The target, a bacterial antitoxin: MRENEIVLDVLQSIRTAAVRILKKMEAIHSPADFDATEENKDSLDVICMQLTGIGEGLKQIDKLTDGRLLDGYPEVDWKGLKGVRDVIAHQYFSISTEAVYDACRKDIPALMAAVEKIIRDKC

The starting binder, a nanobody: EVKLVESGGGLVQPGGSLRLSCAASGSIFSMLMMGWYRQTPGKQRDLVADIYGSGSEYYGDSVKGRFTISRDNTKNTVYLQMNSLKPEDTAVYYCYGISDDDNSYWGQGTQVTVSS

This is the structural model for those sequences.
């Protein structure tokens, strides 16, 4: 089915984005670390791009599945992850490093695990 | 085959302490991050704490100041010291880890019960 193929493709992209975030976060021990070096500032930009893409992908999945797919995996704060995208989009030059740090430490590991489970369940 | 093996759950009175441990058995990989989630029936799994190989720790708001996560990188083992336990801490505690080869793993869970 064409829609199932699109949903799986979006889920794979979200997983890839989550992995990239988690690897960048190994060097970030606090929100203040994002400003500590040029490399860490670059990592913040990459992380924000990935968070935005994750939020867009989650909205697309909800649209394609009438919200029913993600509701089956309550271990993830789906609303919170979509909300981080909106914060980033509205505060481009004044990004809250504290909000980004919390999303990456709190929500992204759960997201990765849930996405992997959804992919397994649909295969 | 990598497996996460949990231990240390049980029954404890309010105000008591427990120490959970979780080891990645058979692994020769480093774990990027290991940690703990907990779940009560009918509710979301909540983040309790996690720790990166670098030593970077993170705690859920409800456990800050009471729980301490630590890690032995040479054994791919994570520990959770739980102090000042409350009835609200009653849950199944799941070990979770992400390996350097980009795979995630869950333990089978260990029950922690805090009651008189």

The site spans two helical stretches of the target, Arg15 to Glu26 and Tyr101 to Glu116, with loop residues including His29. Both chains are numbered sequentially, without an antibody numbering scheme. All structures and effects described here are computed predictions, unverified by experiment. Each design mutates the template, the best binder so far.

After L32N+S56E, the binder is predicted to hold the target more loosely than the template does. In CDR1, Leu32 lies against the target's Leu22, Lys23 and Glu26, whereas polar Asn reaches only Lys23. In CDR2, Glu56 gives up serine's hydrogen bonds to the target's Arg105 for one to His29, and the pose shifts.

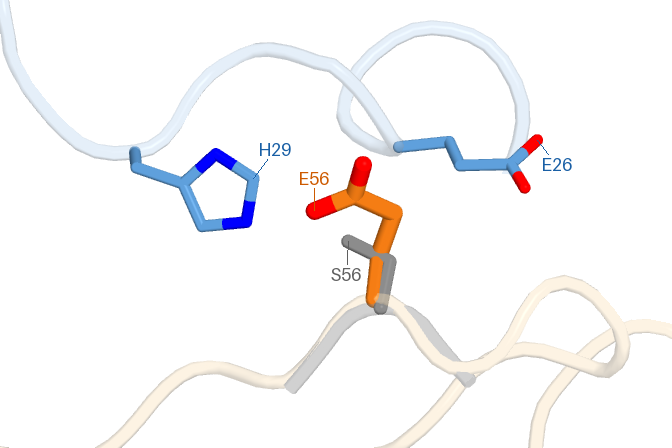
S56E near target Glu26 and His29, with the old binder overlaid on the new pose (old side chain gray, new orange, target blue). In every panel, a dashed line is a polar contact in that particular model; the discussion ignores those that don't recur across predictions.

Y58E+Y96L produces no net change in predicted binding. Glu58 in CDR2 trades tyrosine's broad packing for hydrogen bonds to the target's His29 and Tyr101, which may compensate. Leu96 in CDR3 loses contact with the target's Pro109. Neither mutation is kept.

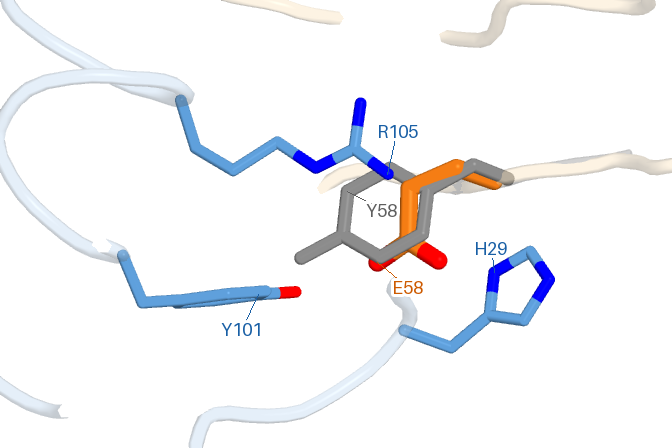
Y58E with target His29, Tyr101 and Arg105, the old binder overlaid on the new pose.

Y52D+S104K is strongly affinity-reducing in the model, which cannot place the variant reliably. In the template, CDR2's Tyr52 rests on the target's Met25, Glu26 and Arg105, and CDR3's Ser104 hydrogen-bonds to the target's Glu116. A short carboxylate probably suits the first site poorly, though Lys104 may share the blame.

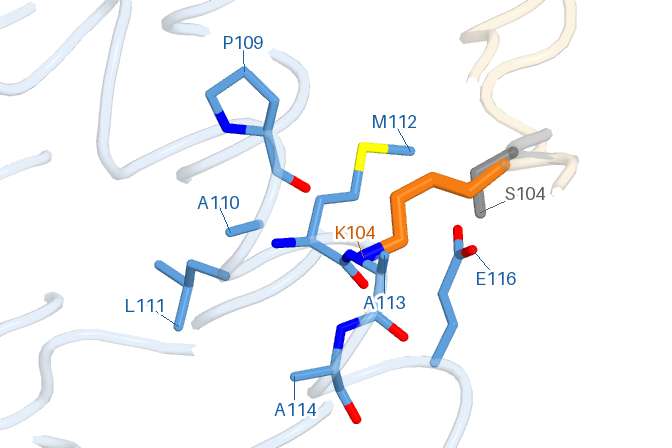
S104K overlaid on the template's pose, near target Met112, Ala113 and Glu116.

Introducing G53S+E57P increases predicted affinity, and this design becomes the template. Both CDR2 positions only graze the target before and after, so their contacts do not explain the gain. Proline may stiffen the loop, but the mutations are not tested apart.

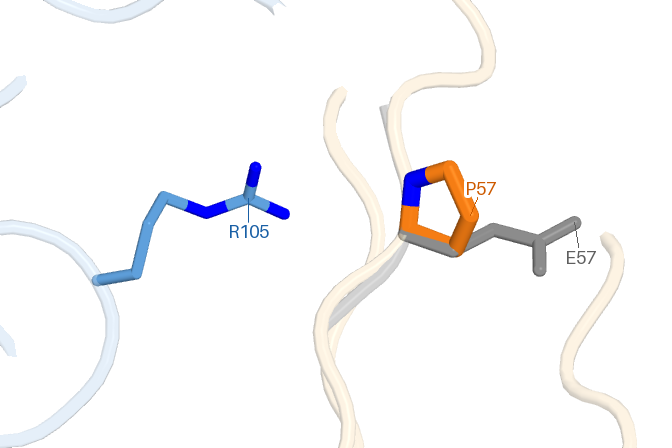
E57P beside target Arg105.

As a result of Y52N+D102Y+S104D, predicted affinity falls sharply. Asn52 retains little of tyrosine's packing, and the pose shifts. In CDR3, Tyr102 forfeits aspartate's salt bridge to the target's Lys23, while Asp104 brings a like charge up to the target's Glu116, where serine had a hydrogen bond.

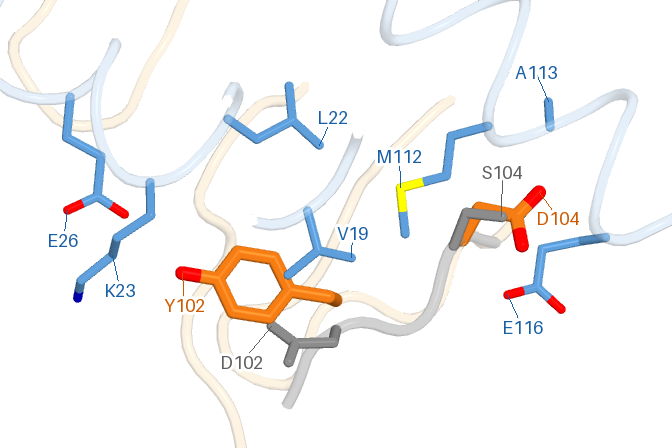
D102Y and S104D with target Val19, Lys23 and Glu116.

With D50N+Y52F+Y96K, the binder is expected to hold the target far less firmly, and no dependable pose emerges. Neutral Asn50 cannot make the CDR2 salt bridge to the target's Arg105. Phe52 lacks the hydroxyl that bonds to the target's Leu22 backbone, and Lys96 puts a charge where a ring met the target's Pro109.

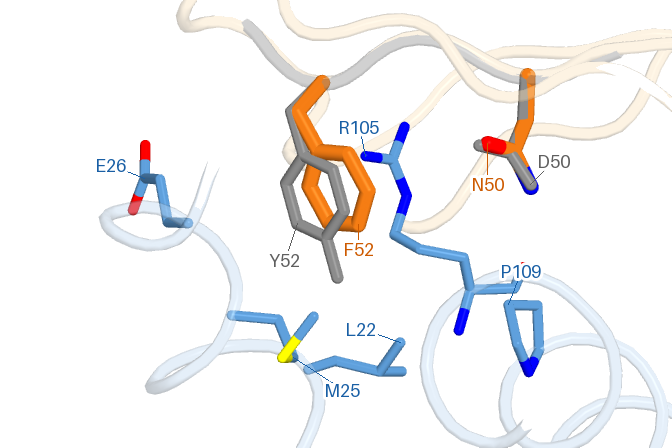
Y52F and D50N overlaid on the template's pose, near target Leu22, Met25, Glu26 and Arg105.

After S54N+Y58W, the modelled grip is much looser than the template's. Position 54 in CDR2 makes little contact either way. Trp58 still meets the target's Tyr101 and Arg105 but loses Lys106 and the hydrogen bond to the target's Asp102, suggesting that a larger ring fits less well.

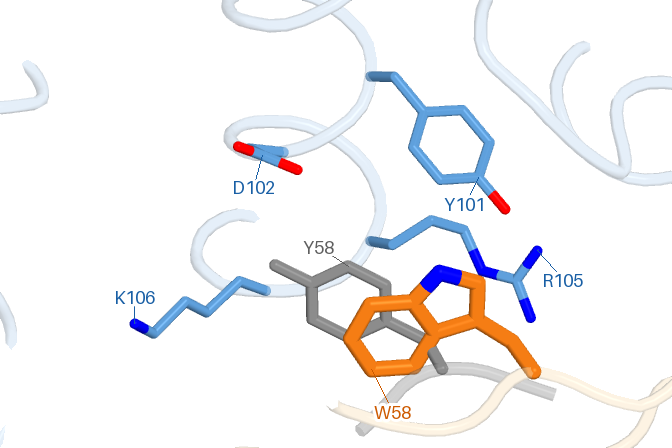
Y58W with target Tyr101, Asp102, Arg105 and Lys106.

Y52S+P57A produces a large loss in predicted binding. Ser52 merely brushes the target's Glu26 and His29, apparently too small to fill tyrosine's place, and the binder shifts. Ala57 remains peripheral but removes proline's backbone restraint.

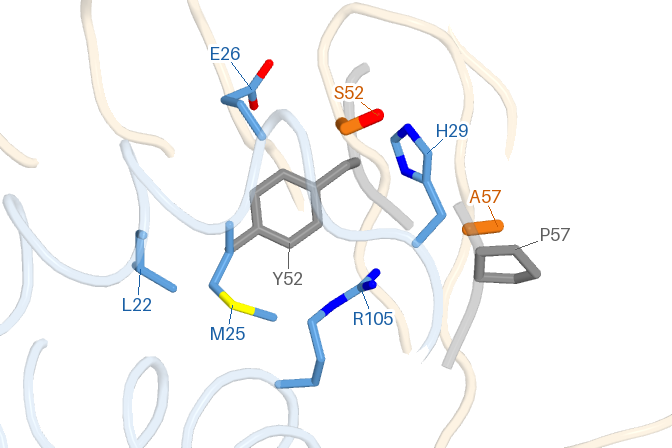
Y52S and P57A near target Met25, Glu26, His29 and Arg105.

Y52H+S56Y+Y58V is predicted to be a severely affinity-reducing change, leaving the pose uncertain. All three original residues contact the target's Arg105. A more polar ring at 52, added bulk at 56 and a shorter side chain at 58 may together dismantle that cluster.

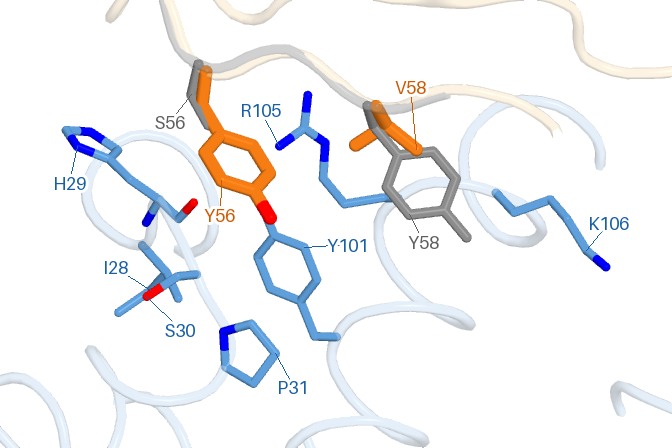
S56Y and Y58V overlaid on the template's pose, near target His29, Tyr101 and Arg105.

Introducing Y52L+I98M raises predicted affinity, giving a new template. Leu52 keeps the packing against the target's Met25, Glu26 and Arg105 without tyrosine's hydrogen bond, which therefore seems dispensable. Met98 in CDR3 covers the target's Leu22, Pro109 and Met112, as isoleucine did. The binder's Ser54 gains hydrogen bonds to Glu26, perhaps reflecting a better-seated loop.

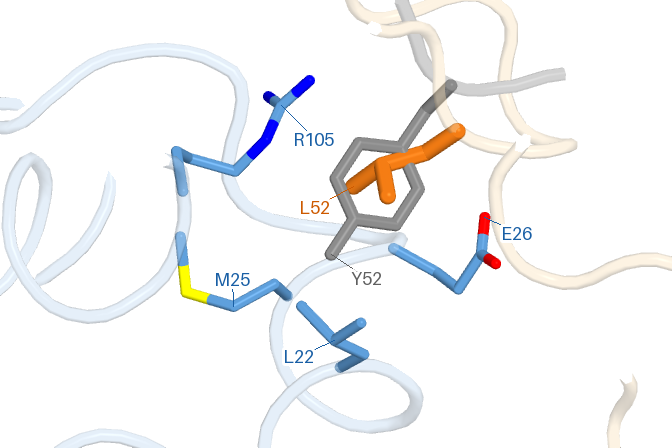
Y52L with target Leu22, Met25, Glu26 and Arg105.

As a result of L32Y+S53T+S56D, computed affinity drops steeply. Tyr32 moves from the target's Lys23 to Leu22 and Glu26, and Asp56 forms a salt bridge with the target's Arg105. However, Thr53 loses the hydrogen bond that serine now makes to Glu26, and the binder's Leu52 leaves Met25 and Glu26. These losses may outweigh the new charge pair.

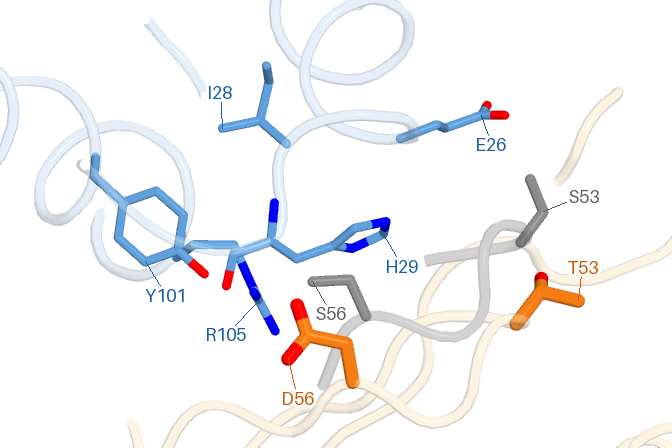
S56D and S53T with target Glu26, His29 and Arg105.

With L32I+S104G, the binder is predicted to hold on less firmly. Ile32 adds contact with the target's Val19, and Gly104 exchanges serine's packing on the target's Met112 for a backbone hydrogen bond to Glu116. The cost may lie elsewhere, since the binder's Tyr58 and Tyr96 each lose a hydrogen bond.

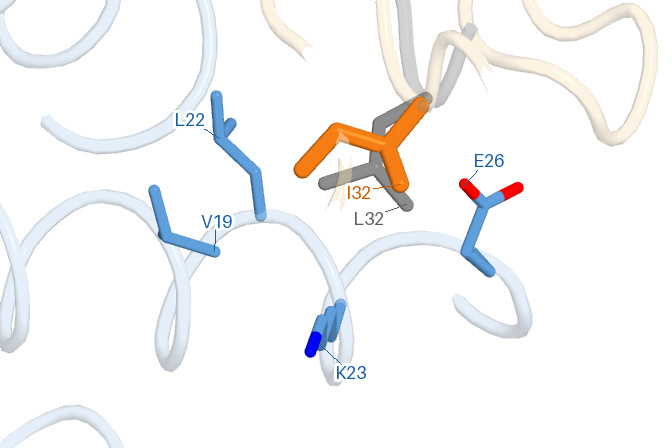
L32I near target Val19, Leu22, Lys23 and Glu26.

After Y96D+N103G, the expected hold is looser than the template's. Tyr96 here lies on the target's Pro109 and Ala113 and hydrogen-bonds to their backbones. Short, charged Asp makes no lasting contact with this nonpolar patch. CDR3 position 103 is marginal either way, although glycine may loosen the loop.

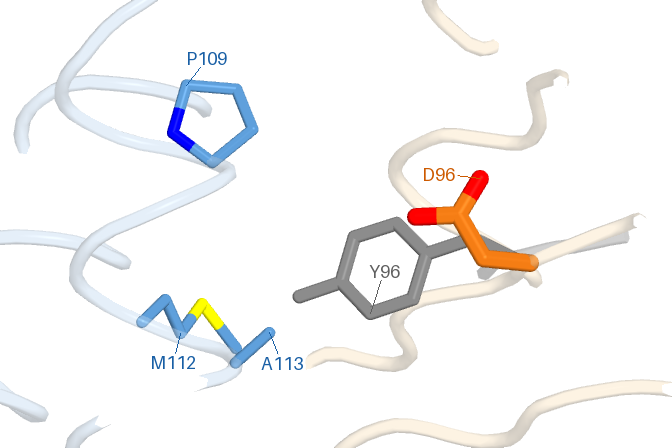
Y96D with target Pro109, Met112 and Ala113.

L52Y+S99W produces a major loss in predicted binding, with no reliable pose. Earlier templates accommodate Tyr52, so suspicion falls on Trp99 in CDR3, a bulky replacement for a serine that just skims the target's Val19. Its effect is not isolated.

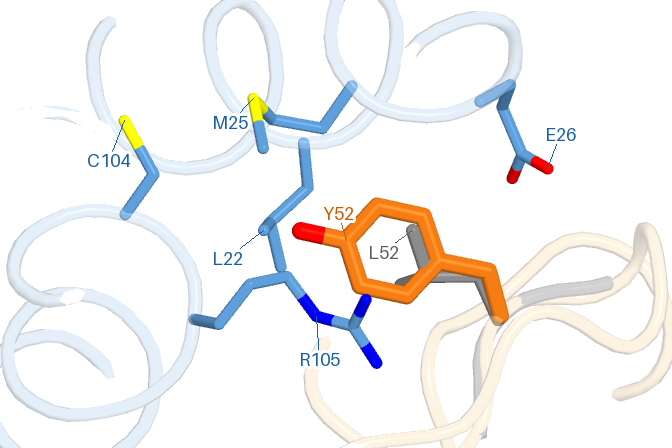
L52Y overlaid on the template's pose, near target Leu22, Met25, Glu26 and Arg105.

M33D+Y58M+D102E greatly reduces affinity in the model and leaves the binder's placement unresolved. Asp33 in CDR1 introduces charge where methionine meets the target's Pro109. Met58 cannot supply tyrosine's hydrogen bond to the target's Asp102, and the binder's Glu102 lengthens a side chain lying by the target's Thr16 and Val19.

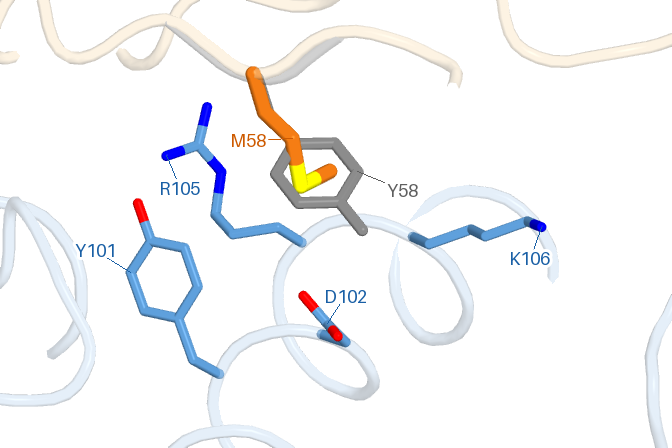
Y58M overlaid on the template's pose, near target Tyr101, Asp102, Arg105 and Lys106.

Introducing M33F+S53I+D102R lowers predicted affinity substantially. Phe33 still meets the target's Pro109. Ile53 touches the target's Glu26 without hydrogen-bonding, and the binder's Ser54 loses bonds to it too. Arg102 keeps aspartate's contacts but sets a positive charge beside the target's Arg15, probably a further penalty.

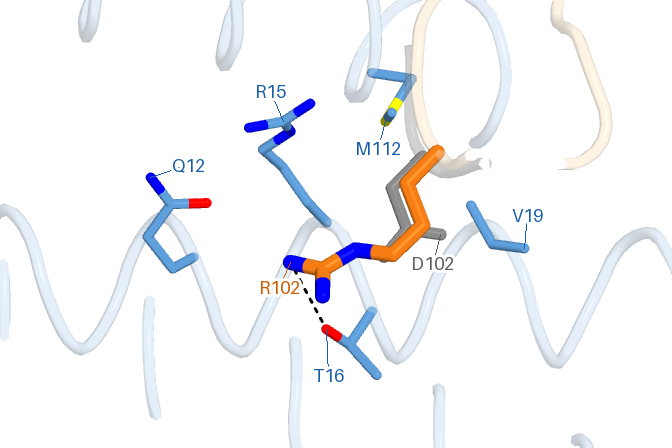
D102R with target Arg15, Thr16 and Val19.

As a result of M33L+M98I+D102A, predicted affinity increases, and all three mutations are kept. Leu33 stays on the target's Pro109, and the restored Ile98 holds Pro109 and Met112 while releasing Leu22. Ala102 loses the hydrogen bond to the target's Thr16 but retains the backbone bond to Arg15 and packing on Val19, so the carboxylate appears unnecessary. The contacts do not show which mutation brings the gain.

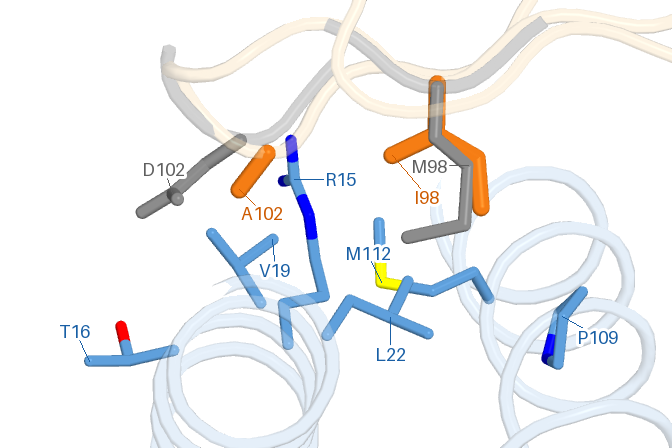
M98I and D102A with target Arg15, Val19, Leu22, Pro109 and Met112.

This is the best design overall. It differs from the start by M33L+Y52L+G53S+E57P+D102A and is predicted to bind far better, with a confidently modelled interface.

Its sequence: EVKLVESGGGLVQPGGSLRLSCAASGSIFSMLLMGWYRQTPGKQRDLVADILSSGSPYYGDSVKGRFTISRDNTKNTVYLQMNSLKPEDTAVYYCYGISDDANSYWGQGTQVTVSS

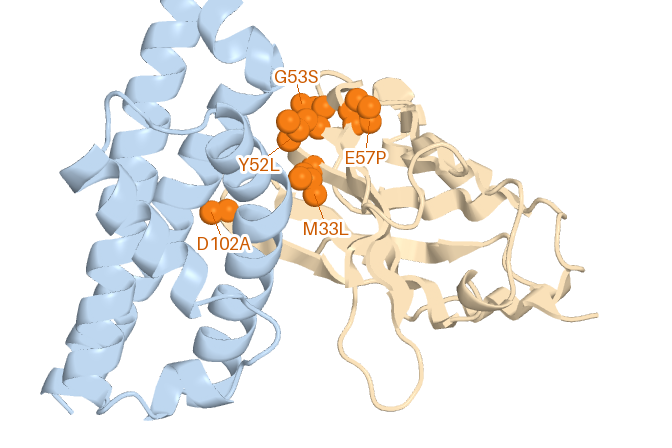
The final complex, with the target pale blue, the binder pale orange and side chains that differ from the start as orange spheres.

The predictions favor a binder that surrounds the target's Arg105 with CDR2: Asp50 for the salt bridge, Leu52 for packing, Ser56 for hydrogen bonds and Tyr58 for both packing and a hydrogen bond nearby. Serines at 53 and 54 supply small polar partners for the target's Glu26, with Pro57 possibly steadying the loop. The target's nonpolar Leu22, Pro109, Met112 and Ala113 are best served by the binder's Leu32, Leu33, Tyr96 and Ile98. Toward the edge, the favored residues are a small, neutral Ala102 against the target's Val19 and Ser104 for the target's Glu116.

The predictions disfavor small or polar replacements at binder position 52, charges at 33 or 96, branched side chains at 53, tryptophan at 58 or 99, and like charges facing the target's Arg15 or Glu116. Because every design combines mutations, each single-residue preference remains an inference.